Mutating a nanobody against a PepSY domain protein

The target is a PepSY domain-containing protein from Terriglobia, and the sequence used here may be just one domain of it.

Target: MIDVKQAVQIAKAKAIEILEKNSSTLEEIEREMYKGRDVWFITLSVPRDVEELPVMARLSADPLQYKRFLIDAETGELAAIQLRETASR

Starting nanobody: QVQLQESGGGLVQAGGSLRLSCAASGRTSSLLIMGWFRQAPGKEREFVAAVILSLDITYYADSVKGRFTISRDNAKNTVFLQMNSLKPEDTAVYYCAGNERVRGVGEASSYAYWGKGTQVTVSS

Predicted complex (target, then binder):
């Protein structure tokens, strides 16, 4: 069993390890049954890699992207990372 | 269910301070976030401050940053709003809010539980 503090720590660690994002901000926390598992849904905002975009796209690009980490609440296993497009809530 | 009860409101002169309290009771183990909203006459309810209870991560509206501090009592399900350097513009009914999810921290629609409110009046 892992609590919300451990789930957030795992999500931030996975943002560094897998996404190479050293800076992230906690945006959402939910806990739900997902595919028969008790899962923490942790949404982090991370910087977007805007230097990879054409100049005109950079002018309109959101400086943040939102990643949702699905963390098994019993084991702490990272089950998935999802793009979270509905940052407005 | 969760019940929220505010206290500590009152009348204070500009430049003064007040401390609001919000006590949560009932099924409180599922609460993840508590916070404060305020509503002045003729205005929409606006976000003031919130804290993620188990993480002590805090959020503030720009209009109160540096003047207000949200905190909680670890021994009780109680959240405080310390309001310093009060201005007449801070006059409002202050509402305690809570939720079992953290989502849209500054949005009133993201909070399921609400207190009845406590009046804060700042005279010039």

The site spans target V4, K5 and V8 in a helix, the strand residues L26 to E30, E32 and W40, and nearby loops. It mixes hydrophobic side chains with several glutamates, and the nanobody meets it with three binding loops, CDR1, CDR2 and CDR3. Numbering runs sequentially along each chain rather than following an antibody scheme.

All structures and binding effects here are computed, not measured. Each step mutates the baseline, the best binder so far, and is compared with it.

The first step is S109E, at a CDR3 serine with no steady target contact. With S109E, predicted binding comes out about equal to the baseline, so the serine stays. The glutamate makes no lasting contact either, which probably leaves its charge with little to act on.

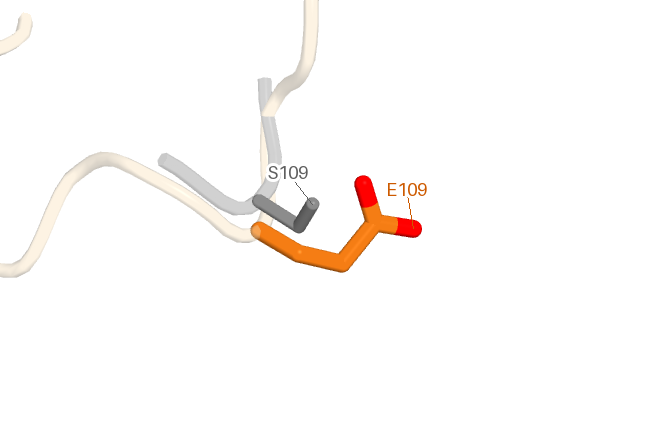
S109E, with no target residue near enough to draw; close-ups show old side chains in gray, new ones in orange and target residues in blue. Here and below, any dashes link polar atoms that lie close in one sampled model; a bond that most other predictions lack is treated as absent in the text.

Next is L32T/V102D/E107I. Binder L32 in CDR1 rests against target I29. In CDR3, V102 packs against target E28 and I29 and forms a backbone-to-backbone hydrogen bond with I29, while E107 has no steady partner. In this binder, the mutations sharply reduce predicted binding and are dropped. No reliable pose emerges. Putting polar groups against I29, one of them an acid beside the target's glutamates, is a plausible cause.

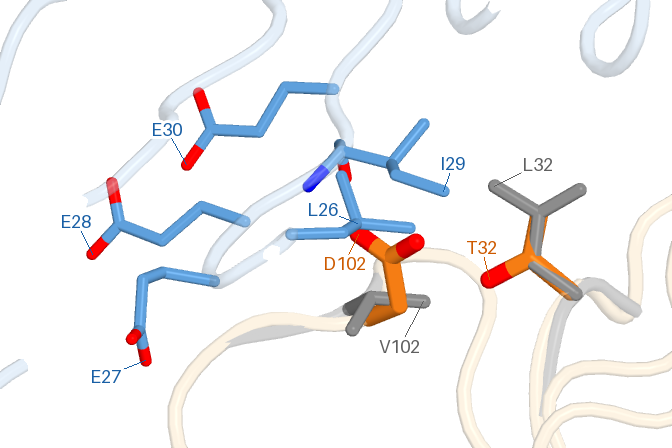
V102D and L32T, laid onto the baseline pose, with target L26 to E30.

E107D shortens that same unengaged CDR3 glutamate. By the model's reckoning, the variant is as good a binder as the baseline, which stays unchanged. The aspartate keeps the charge and also finds no partner, so length seems to matter little here.

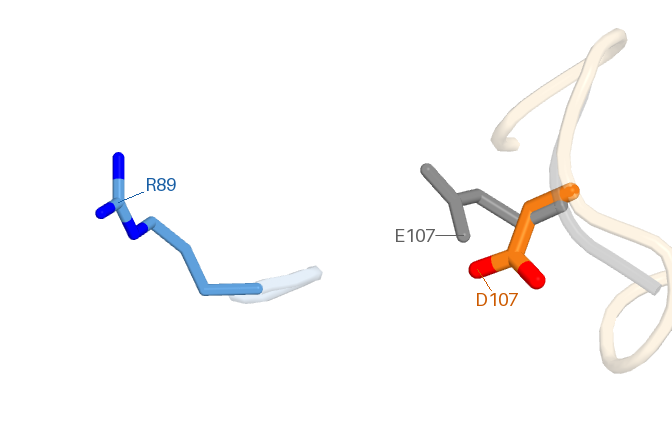
E107D with target R89.

S54E/G104R/A108E follows. Binder S54 in CDR2 grazes target V4, G104 in CDR3 grazes target R89, and A108 has no steady contact. In this model, the mutations appear to leave the binder better at binding the target, and all three enter the baseline. E54 now packs against V4, perhaps through the hydrocarbon part of its longer side chain. R104 and E108 make no steady contact, and binder V102 loses its packing against target E28. The credit cannot be divided among the three.

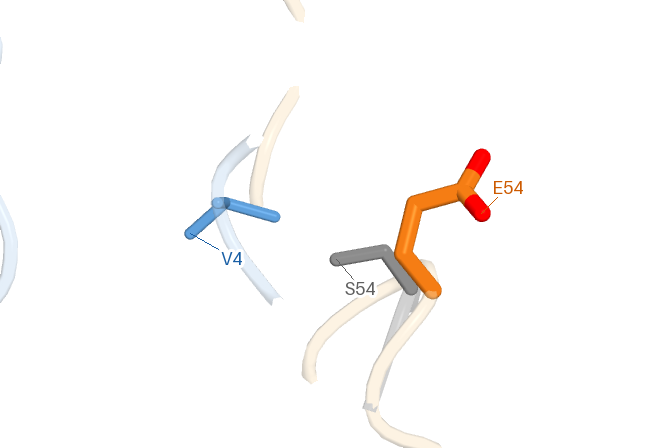
S54E with target V4.

L32P/I52L/Y59F changes the binder leucine on target I29 and two CDR2 residues. At this point I52 only brushes target L26 and I29, and Y59 brushes L26. In terms of predicted binding, this is a large step backward from the baseline, and it is discarded. The model finds no dependable pose. Proline may both remove the leucine's packing and distort CDR1, though the other mutations could contribute.

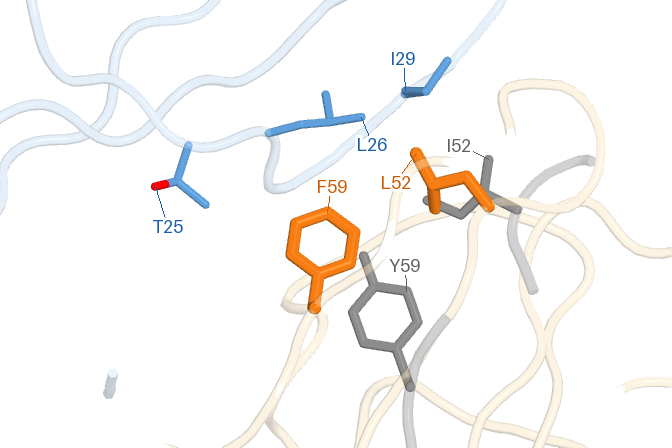
I52L and Y59F with target T25, L26 and I29.

L53P alters a CDR2 leucine that makes no steady target contact. With L53P, predicted binding comes out stronger than for the baseline, and the proline is kept. It has no steady contact either, so contacts do not explain the gain. Proline restricts the backbone and might hold the loop in a useful shape.

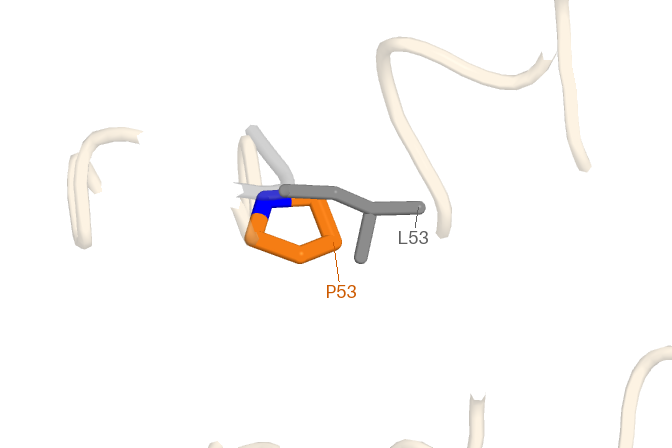
L53P, with no target residue near enough to draw.

In E54R/L55E/G106W, binder E54 starts against target V4, L55 against target K5, and G106 in CDR3 without a steady partner. In this binder, the combination greatly reduces predicted binding and is set aside. No convincing pose is found. A glutamate at 55 could in principle pair with K5, but the loss of a hydrophobic side chain against the helix may matter more.

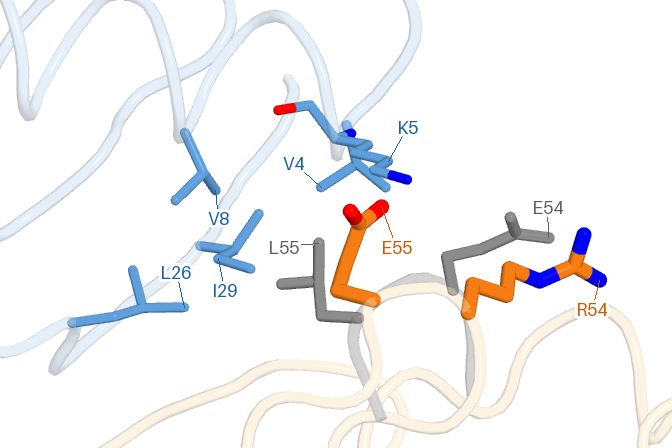
L55E and E54R with target V4, K5, V8, L26 and I29.

S30G/I33L/E54Q changes two CDR1 residues without steady contacts, plus the glutamate on target V4. By the model's reckoning, this variant is a stronger binder, and it becomes the baseline. Q54 still packs against V4, while G30 and L33 stay unengaged. A neutral amide may suit the valine better, or CDR1 may settle differently around binder L32, which in this baseline reaches target V4, I29 and W40. Neither idea is tested separately.

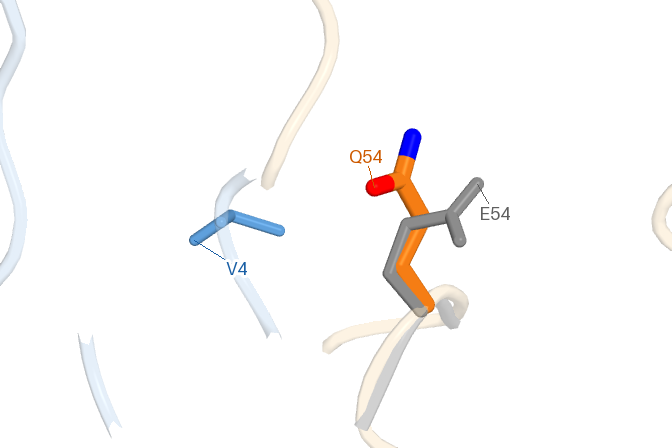
E54Q with target V4.

L32I/L55K/R101K replaces that well-packed L32, along with L55, now against target V4 and K5. The third residue, R101 in CDR3, packs against target E30 and forms a salt bridge with target E32. In this model, the mutations appear to leave the binder much worse at binding, and they are dropped. No pose is trustworthy. Lysine at 55 would put a positive charge near K5, and the two conservative swaps still change shape and reach.

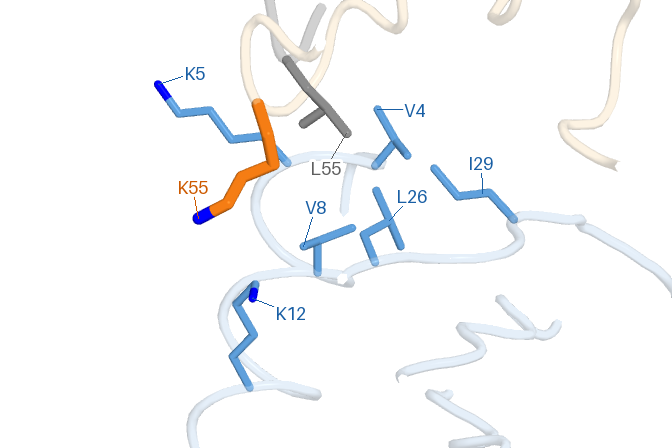
L55K, laid onto the baseline pose, with target V4, K5, V8, K12, L26 and I29.

Q54D/L55W/V102M alters both binder residues that lie on the target helix and the valine bonded to target I29. In terms of predicted binding, it falls far behind the baseline and is not kept. The model cannot place it with confidence. Tryptophan and methionine are hydrophobic but may be too large for these spots.

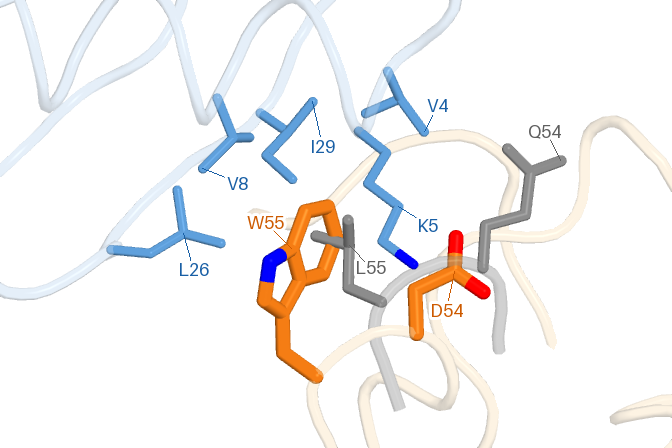
L55W and Q54D with target V4, K5, V8, L26 and I29.

Y59F/V102F/R103M changes the tyrosine brushing target L26, the valine on target I29, and R103 in CDR3, which lies against target E28 near the like-charged target R84. With these mutations, predicted binding comes out far weaker, so the baseline stands. F102 keeps the backbone bond and spreads across target L26 to I29, and M103 packs against E28 and E30. However, F59 has no steady contact and binder L32 loses target W40. The larger ring may shift the binder at the expense of packing elsewhere.

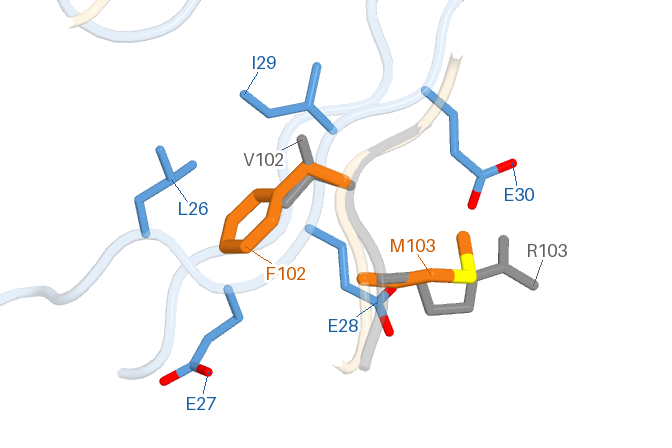
V102F and R103M with target L26 to E30.

Q54E/L55F/V102P returns to the binder pair on the helix and the valine on target I29. In this binder, the set strongly reduces predicted binding and is rejected. No reliable pose results. Glutamate at 54 is present in earlier baselines, so suspicion falls on the other two. Proline in particular lacks the backbone NH that helps a residue pair with a strand.

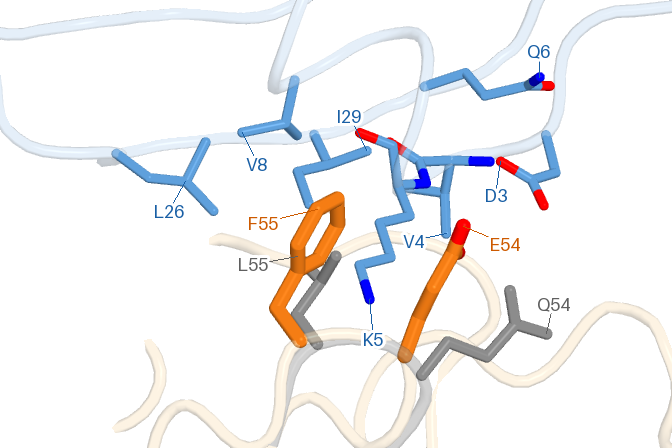
L55F and Q54E, laid onto the baseline pose, with target D3 to Q6, V8, L26 and I29.

L32V/I57L/R103K changes the leucine on target V4, I29 and W40, a CDR2 isoleucine grazing target L26, and the arginine on target E28. By the model's reckoning, the variant is a much weaker binder, and the baseline remains. L57 still only grazes L26. K103 stays against E28 and near R84 and gains a salt bridge with target E30, but V32 has no steady contact. Valine is probably too short, and the new charge pair does not appear to compensate.

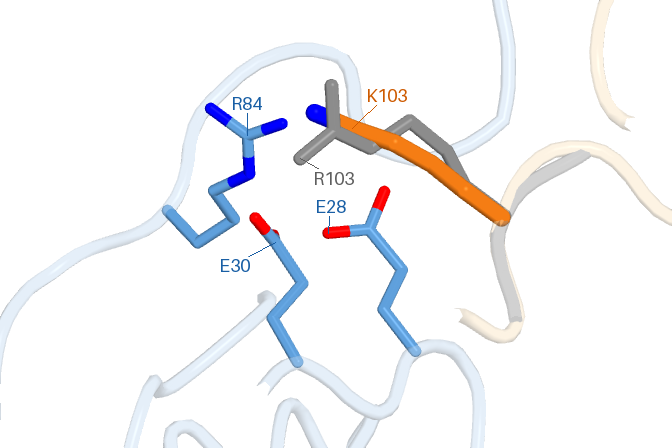
R103K with target E28, E30 and R84.

L32A/I57N/Y59L alters the same CDR1 leucine and two binder residues that lightly touch target L26. In this model, the mutations appear to leave the binder far worse at binding, and they are discarded. No dependable pose is found. Alanine would leave most of the leucine's space empty, which fits the lost contacts seen with valine.

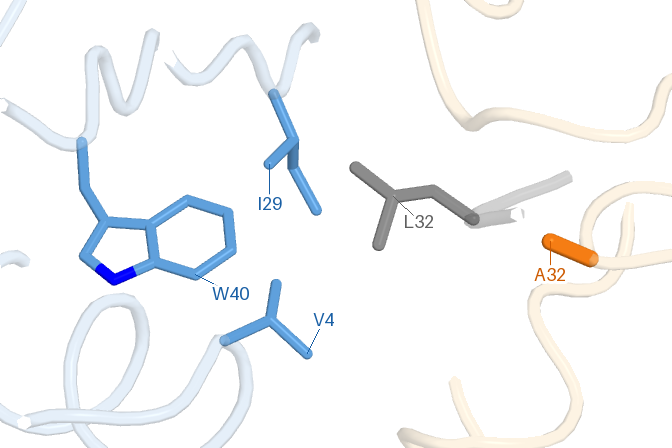
L32A with target V4, I29 and W40.

R101H changes only the arginine that lies along target E30 and pairs with target E32. In terms of predicted binding, it is a step backward from the baseline, so arginine stays. H101 packs against both glutamates and hydrogen-bonds to E32, but the salt bridge is gone. Histidine is shorter and mostly neutral, so this single mutation suggests that charge and reach matter here.

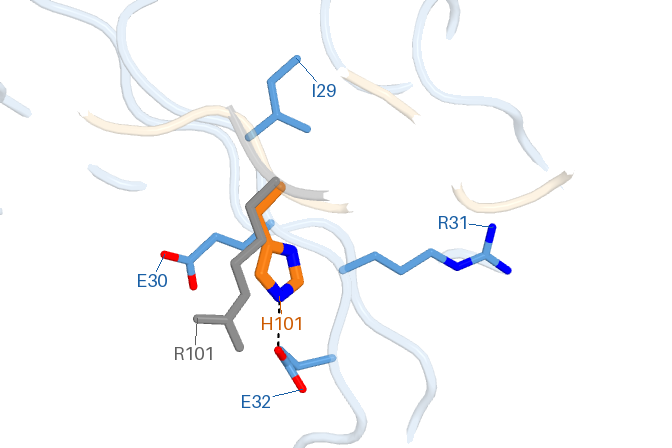
R101H with target I29 to E32.

I52L/L55I/R103W involves the isoleucine brushing target L26 and I29, the leucine on target V4 and K5, and the arginine on target E28. With these mutations, predicted binding comes out much weaker, and they are not carried forward. All three new residues keep those contacts, and I55 adds target V8. Elsewhere, binder L32 loses target W40 and binder R101 loses its salt bridge, so the cost may lie in disturbing other parts of the interface.

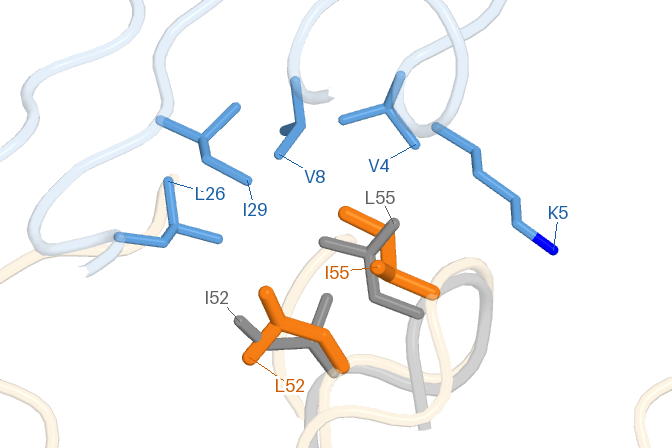
L55I and I52L with target V4, K5, V8, L26 and I29.

L32I/L55N/R101I replaces the binder's two leucines that pack against target V4 and the arginine paired with target E32. In this binder, the trio sharply reduces predicted binding and is dropped. The model gives no credible pose. Isoleucine cannot form the salt bridge, and asparagine offers the helix less hydrophobic surface, so either could contribute.

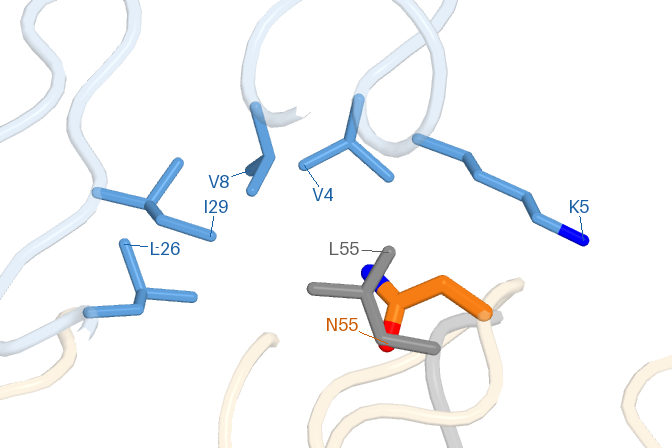
L55N with target V4, K5, V8, L26 and I29.

I52R/R101N/V102I changes the isoleucine near target L26 and I29, the salt-bridging arginine and the valine on I29. By the model's reckoning, this variant is a far weaker binder, and the baseline holds. Its placement is too uncertain to read. The likely trouble is that positive charge leaves the acidic patch and appears beside hydrophobic residues.

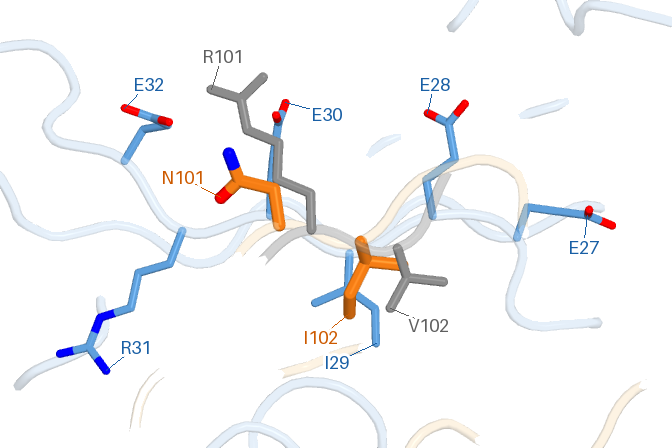
V102I and R101N, laid onto the baseline pose, with target E27 to E32.

The best design overall carries S30G/I33L/L53P/S54Q/G104R/A108E. It is predicted to bind far better than the starting nanobody, although its modelled interface is only moderately confident.

Final nanobody: QVQLQESGGGLVQAGGSLRLSCAASGRTSGLLLMGWFRQAPGKEREFVAAVIPQLDITYYADSVKGRFTISRDNAKNTVFLQMNSLKPEDTAVYYCAGNERVRRVGEESSYAYWGKGTQVTVSS

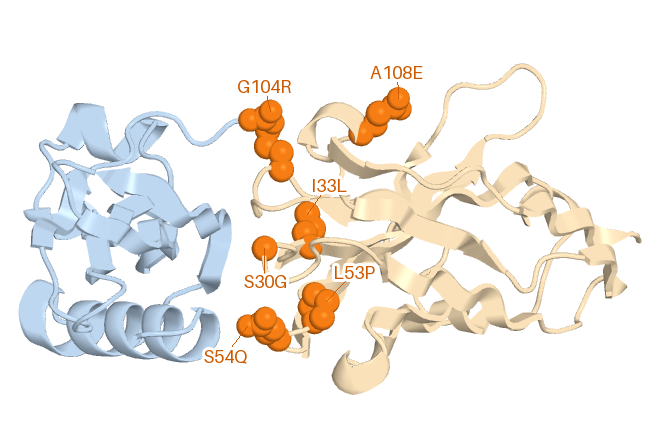
The whole final complex, with the target in pale blue, the binder in pale orange and side chains that differ from the start as orange spheres.

For this target, the predictions favor hydrophobic packing of the right size beside a well-placed positive charge. Binder L32 reaches target V4, I29 and W40, L55 covers target V4 and K5, and a small V102 sits on target I29 with its backbone bonded to the strand. Position 101 favors arginine for the salt bridge with target E32. Binder Q54 on target V4, R103 on target E28 and R104 on target S88 complete the interface, though their individual worth is unknown.

The predicted gains come from mutations around this core, including proline at binder position 53. They argue against shrinking binder 32, putting charge or bulk at 55, enlarging or charging 102, placing proline at 32 or 102, and neutralizing 101. Only the last warning rests on a single mutation; the others are inferred from combinations.